# Weighing edits to a minibinder for an ArsR family regulator

The target is a bacterial ArsR family transcriptional regulator.

Target sequence: MDKLFHPEIKNVVLEQIFYALSDSTRLMIFKRLYSSEKEEKCGCFEDLGKKNNLSHHFKVLRENGIIKVRIDGRNRYVSIRKDELNLKFPNLLDLIYDGCKKQIK

Starting binder: GDEELRRLYTPEDAELIRVRLELFAIIHDASGRGDKRLQRFLNRGMEEVIREGLRKSAGAKSDAERLRIFAKIAKRLIRRARKLQ

Backbone model:
Amino acid sequence: MDKLFHPEIKNVVLEQIFYALSDSTRLMIFKRLYSSEKEEKCGCFEDLGKKNNLSHHFKVLRENGIIKVRIDGRNRYVSIRKDELNLKFPNLLDLIYDGCKKQIK
Amino acid sequence: GDEELRRLYTPEDAELIRVRLELFAIIHDASGRGDKRLQRFLNRGMEEVIREGLRKSAGAKSDAERLRIFAKIAKRLIRRARKLQ
Repeated sequence: MDKLFHPEIKNVVLEQIFYALSDSTRLMIFKRLYSSEKEEKCGCFEDLGKKNNLSHHFKVLRENGIIKVRIDGRNRYVSIRKDELNLKFPNLLDLIYDGCKKQIK
Repeated sequence: GDEELRRLYTPEDAELIRVRLELFAIIHDASGRGDKRLQRFLNRGMEEVIREGLRKSAGAKSDAERLRIFAKIAKRLIRRARKLQ
């Protein structure tokens, strides 16, 4: 059974979005995915923490509706559920990203 | 920012978003400064905001009431975090 739980966006509430993004590591994962605007391998985030911790962070992001995880063989690919989230929470992801971006360099 | 929130969201949702964006700024600043004490405090605090918010809002009769409960708990965390900065 390779299917992972992804909540239907209609059932995702605002509190879940903020909970998922209220950790510095998860916020950094979000920033990279949001700016890349593409799917990334989970392994591309190993500079942000140990494998078990990162696995937990991806699970929190997934189960609260931020990311989609696609399993392809032994690889896991992650991406922001951008269109769905923007439809339900207009401009929210941009506001969060812009707040983070001002702390550049 | 605030004008767009007021245009796109109910007053309650806009307030929650504003409170959480303030908290995100504190989290990002603590991480950038390497303030591990504040980071640990914020990590624990955020988990408690969700846990306490879910517990206290279990009998809420409206989404507005639920959001007010969560916002109150989050504002308390922000005040405590600022004293540690």

However plausible they seem, all structures and binding effects here are computed, not measured.

## Ile17Trp

Ile17, in the binder's second helix, rests against target Leu14. Does the Ile17Trp variant lose affinity for the target?

Result: Yes, predicted affinity falls sharply, and the starting binder remains the working design. The modelled complex is too uncertain to show new contacts, though tryptophan may simply be too bulky here.

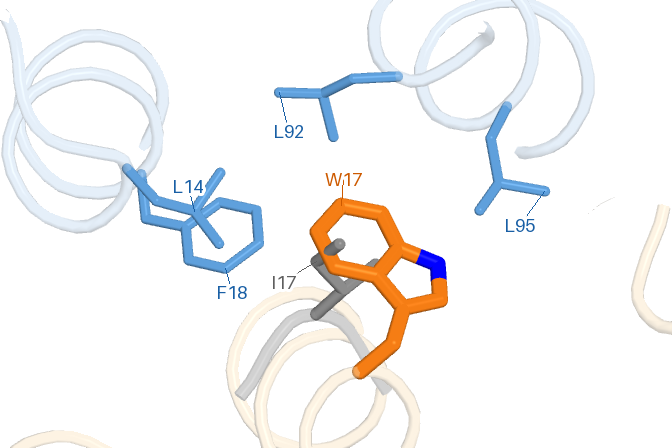
Ile17Trp, with the old side chain in gray, the new one in orange, and target Leu14, Phe18, Leu92 and Leu95 in blue. Dashes in these pictures mark polar contacts in a single prediction; some don't hold up in repeat predictions, and the text doesn't count them.

## Ile50Tyr

In the binder's third helix, Ile50 touches target Tyr19. Does Ile50Tyr weaken or strengthen the binder's grip?

Result: It strengthens the predicted grip and joins the working design. Tyr50 keeps the contact with target Tyr19 and adds Glu15 and Gln16, suggesting that its ring covers more of this helix. Binder Arg20 also gains a hydrogen bond to target Ser22, and binder Arg66 a salt bridge to target Glu15.

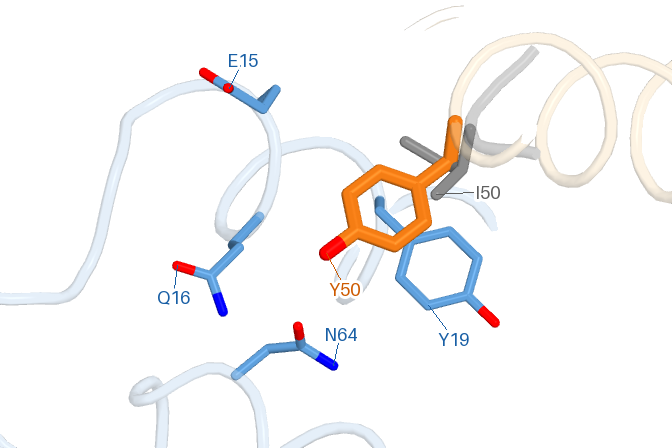
Ile50Tyr with target Glu15, Gln16, Tyr19 and Asn64.

## Phe24Asn

Binder Phe24, in the second helix, sits against target Phe18, Leu21, Ser22 and Ile96. True or false: Phe24Asn would cost the binder some binding?

Result: False; predicted binding is retained, though the edit is not kept. Asn24 hydrogen-bonds to target Ser22 and the backbone of target Leu21, which may offset the lost hydrophobic packing.

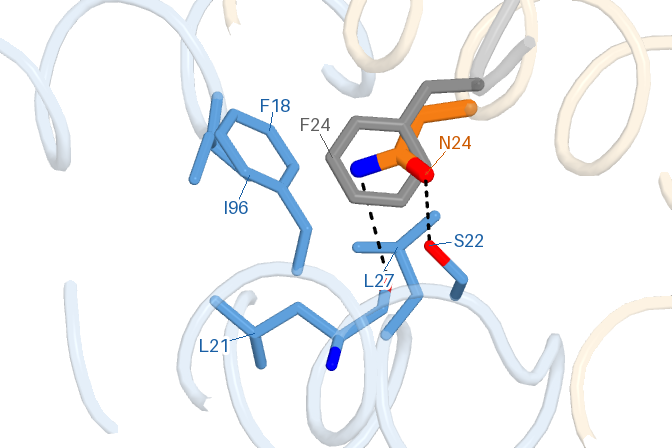
Phe24Asn with target Phe18, Leu21, Ser22, Leu27 and Ile96.

## Leu5Ile/Asp13Asn

Leu5, in the binder's first helix, contacts target Leu95, while Asp13, in its second, contacts target Leu14. Is binding preserved, improved or reduced following Leu5Ile/Asp13Asn?

Result: Preserved, by prediction, and neither edit is adopted. Both new residues keep the same partners, probably because each is close in size to the one it replaces.

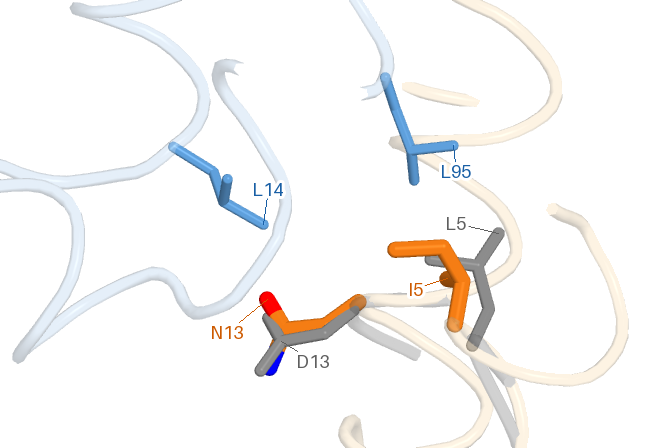
Leu5Ile/Asp13Asn with target Leu14 and Leu95.

## Asn43Asp

Binder Asn43, in the third helix, only grazes target Ser22, Asp23 and Ser24. What happens to binding when the binder carries Asn43Asp?

Result: Binding is expected to stay level, and Asn43 remains. Asp43 hydrogen-bonds to the backbone of target Ser24 but brings its negative charge near target Asp23, so attraction and repulsion may cancel.

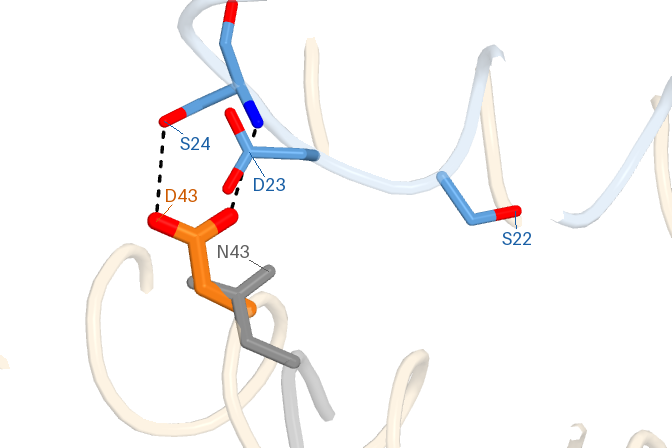
Asn43Asp with target Ser22, Asp23 and Ser24.

## Leu16Val

Leu16, in the binder's second helix, leans on target Leu14. Does the Leu16Val variant lose affinity?

Result: No, it gains predicted affinity and becomes the working design. Val16 meets target Phe18 instead. Binder Arg20 forms a salt bridge with target Glu15, and binder Leu67 reaches target Glu15 and Phe18. Meanwhile, binder Asp13 and Ile17 leave target Leu14, and binder Glu47 stops packing against target Tyr19. The shorter side chain may let the helices settle differently around target Phe18.

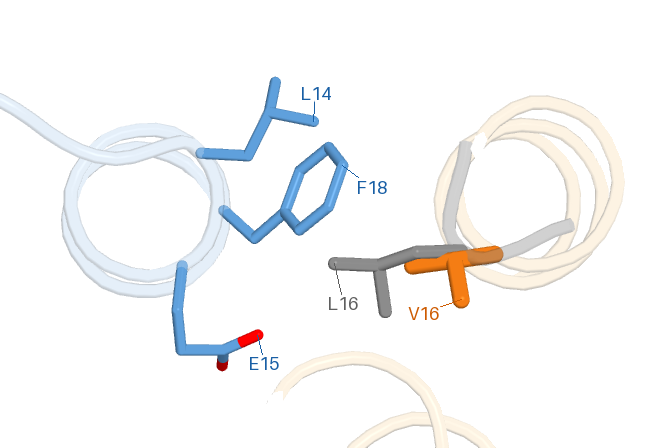
Leu16Val with target Leu14, Glu15 and Phe18.

## Asp13Gly

Binder Asp13 now has no consistent partner on the target. Would you say Asp13Gly weakens or strengthens the grip?

Result: It weakens the modelled grip, so Asp13 stays. Gly13 only brushes target Leu14, which regains binder Ile17 but loses binder Leu67. Binder Phe24 and Ile27 both lose target Ser22. Glycine's flexibility may unsettle the second helix, which would explain effects so far from the edit.

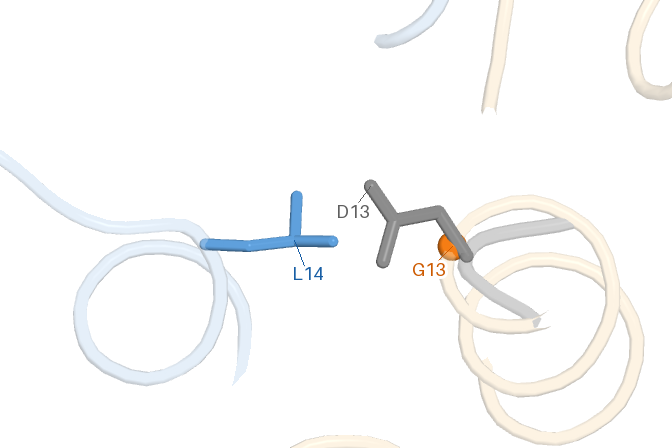
Asp13Gly with target Leu14.

## Ile17Trp alongside Val16 and Tyr50

In the current working design, Ile17 lies against target Leu92. True or false: in this setting, Ile17Trp would cost some binding?

Result: True; the predicted loss is large, and Ile17 is kept. Trp17 reaches target Leu92 and Leu95, but binder Leu5 loses target Leu95, and binder Tyr9 loses its packing and backbone hydrogen bond with target Phe89. New contacts from binder Asn43 and Glu47 to target Asp23 and Tyr19, respectively, do not compensate. Both tryptophan variants are consistent with a space too tight for so large a ring.

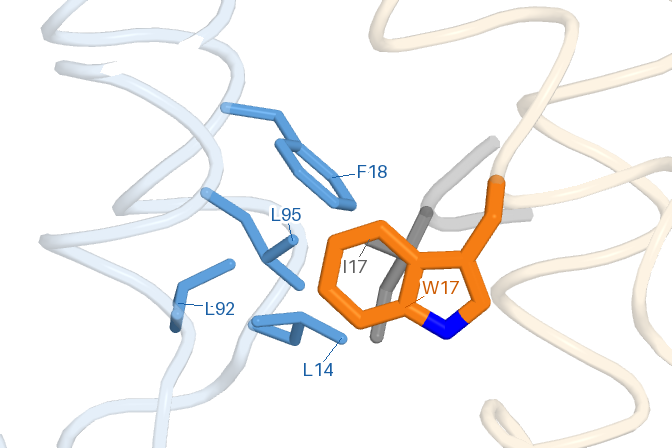
Ile17Trp with target Leu14, Phe18, Leu92 and Leu95.

## Glu4Ile

Glu4, in the binder's first helix, makes only glancing contact with target Asn91. After Glu4Ile, is binding preserved, improved or reduced?

Result: Computed binding is preserved, and Glu4 stays. Ile4 lies against target Asn91 and Leu95, but this added packing may be too peripheral to matter.

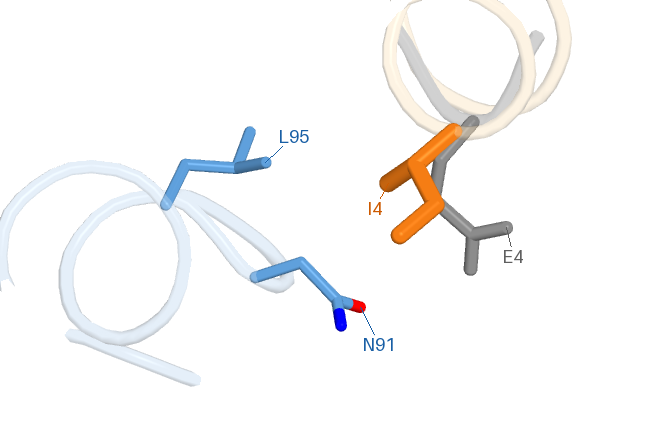
Glu4Ile with target Asn91 and Leu95.

## Arg20Tyr

From the second helix, binder Arg20 forms a salt bridge with target Glu15, touches target Phe18 and hydrogen-bonds to target Ser22. What happens to binding with Arg20Tyr?

Result: Binding is predicted to improve, and the edit is carried forward. Tyr20 keeps only the contact with target Phe18, and binder Leu67 leaves target Glu15 and Phe18. Binder Asn43, however, now packs against target Asp23 and hydrogen-bonds to it and to the backbone of target Ser24. An aromatic ring may suit the surface around target Phe18 better than a flexible, charged chain does.

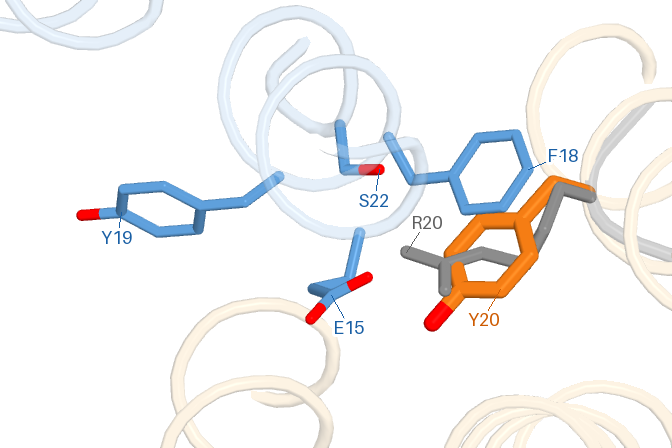
Arg20Tyr with target Glu15, Phe18, Tyr19 and Ser22.

## Ser31Val/Met46Gly

Ser31, in the binder's second helix, scarcely reaches target Ser24, while Met46, in its third, rests on target Ser22. Does the Ser31Val/Met46Gly variant lose affinity?

Result: No, computed affinity rises, and both edits enter the working design. Val31 fits against target Ser24 and Met28, while Gly46 only skims target Tyr19 and Ser22. Binder His28 picks up target Met28, and binder Gln39 target Ser24. Valine may add useful hydrophobic surface, or losing methionine may allow a closer approach; neither edit is tested alone.

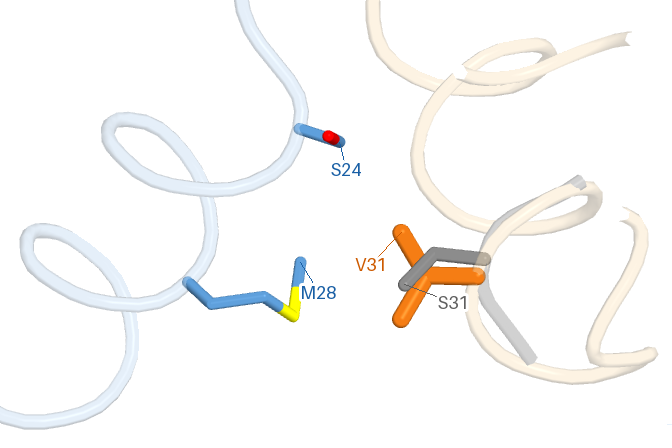
Ser31Val with target Ser24 and Met28.

## Val31Thr

Binder Val31 now touches target Ser24 and Met28. Does Val31Thr loosen or tighten the grip?

Result: Neither; the predicted grip is essentially unchanged, and Val31 stays. Thr31 holds target Met28, but both it and binder Gln39 lose target Ser24, and binder His28 shifts from target Met28 to Lys31. Threonine shares valine's branched shape, which may be enough here.

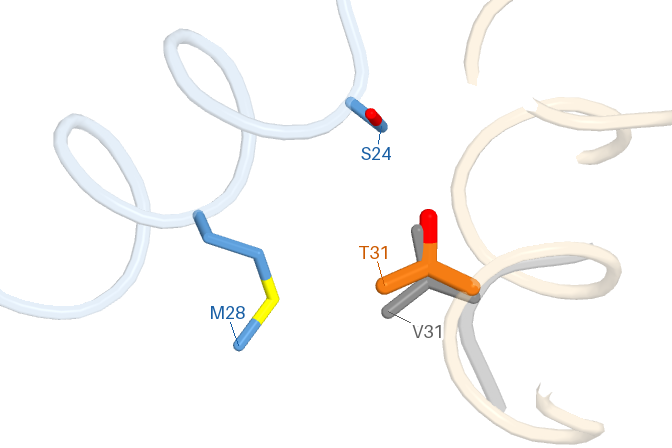
Val31Thr with target Ser24 and Met28.

## Asp13Glu/Gly32Gln

In the binder's second helix, Asp13 is back against target Leu14, and Gly32 makes no lasting contact. True or false: Asp13Glu/Gly32Gln would cost some binding?

Result: False; modelled binding is retained, and the working design is unchanged. Glu13 stays on target Leu14, joined by binder Ile17, while Gln32 touches and hydrogen-bonds to target Gln103. The contacts do not explain why these additions bring no gain.

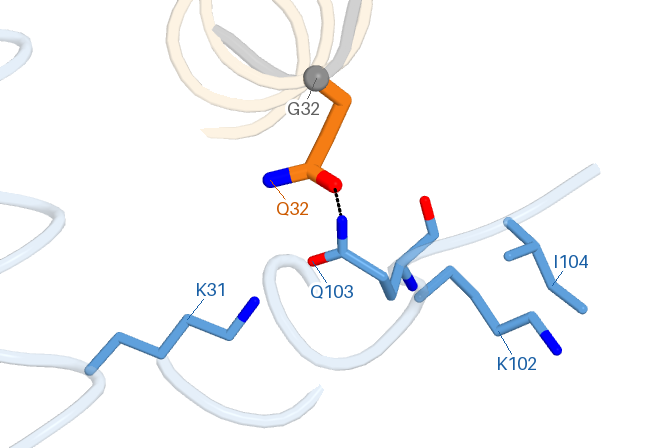
Gly32Gln with target Lys31, Lys102, Gln103 and Ile104.

## Gln39Thr/Glu47Trp

In the binder's third helix, Gln39 contacts target Ser24, and Glu47 both packs against and hydrogen-bonds to target Tyr19. Is binding preserved, improved or reduced following Gln39Thr/Glu47Trp?

Result: It is predicted to be preserved, and the pair is left out. Thr39 hardly reaches target Ser24, and Trp47 lies on target Tyr19 without the hydrogen bond. The broad ring may make up for these losses, or the lost contacts may matter little.

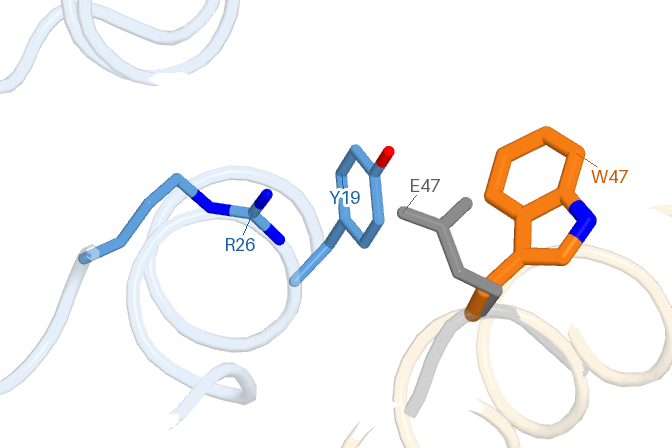
Glu47Trp with target Tyr19 and Arg26.

## Tyr20Phe

Binder Tyr20 rests against target Phe18. What happens to binding when Tyr20Phe removes its hydroxyl group?

Result: Predicted binding stays level, and Tyr20 remains. Phe20 still meets target Phe18, although binder Ile17 loses that residue and binder Asp13 loses target Leu14. This suggests that the ring matters more than the hydroxyl.

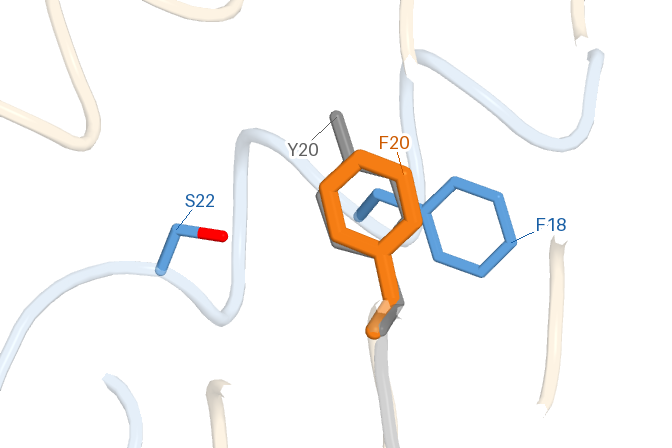
Tyr20Phe with target Phe18 and Ser22.

## Glu47Arg

Binder Glu47 lies against target Tyr19 and shares a hydrogen bond with it. Does the charge-reversing Glu47Arg variant lose affinity?

Result: No, affinity is expected to hold, and the working design keeps Glu47. Arg47 makes only faint contact with target Tyr19. Together with the tryptophan variant at this position, this suggests that the hydrogen bond is dispensable.

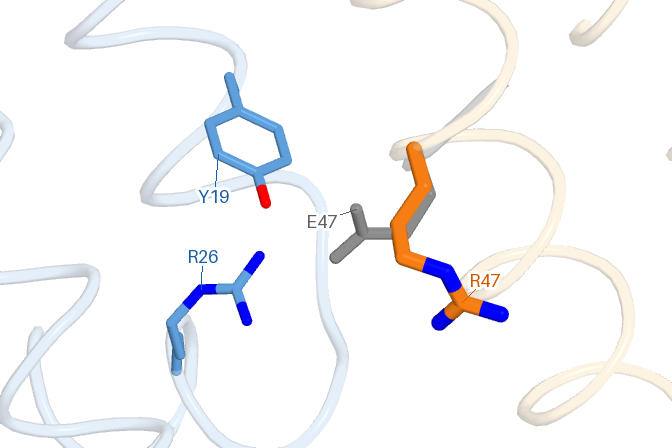
Glu47Arg with target Tyr19 and Arg26.

## What this target wants from a binder

The best design carries Leu16Val/Arg20Tyr/Ser31Val/Met46Gly/Ile50Tyr. It is predicted to bind far better than the start, with a confidently modelled interface.

Its sequence: GDEELRRLYTPEDAEVIRVYLELFAIIHDAVGRGDKRLQRFLNRGGEEVYREGLRKSAGAKSDAERLRIFAKIAKRLIRRARKLQ

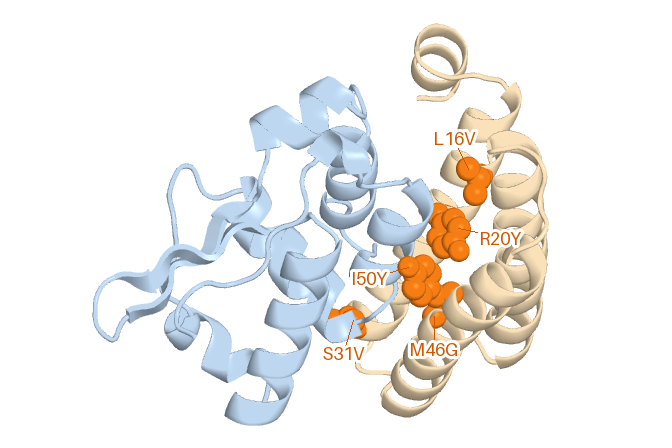
The whole final complex, with the target in pale blue, the binder in pale orange and side chains that differ from the start as orange spheres.

The predictions favor aromatic cover for the target helix bearing Glu15, Phe18 and Tyr19. That means tyrosine at binder position 50 and tyrosine or phenylalanine at 20, with a compact valine at 16. Binder Arg66 adds a salt bridge to target Glu15, though no variant tests it. Binder Phe24 spans a largely hydrophobic patch beside target Phe18, yet a hydrogen-bonding asparagine does about as well in an earlier working design.

On one flank, the predictions favor keeping isoleucine at binder position 17, with binder Leu5 against target Leu95 and binder Tyr9 hydrogen-bonded to the backbone of target Phe89 and Pro90. On the other, they favor a small branched residue at binder position 31 facing target Met28, together with glycine at binder position 46; the gain belongs to the pair.

Binder positions 4, 32, 39, 43 and 47 tolerate the edits tried without a predicted gain, so an extra contact does not by itself make a better design. The predictions argue against glycine at binder position 13, where aspartate, asparagine and glutamate all serve, and most strongly against the bulk of tryptophan at binder position 17.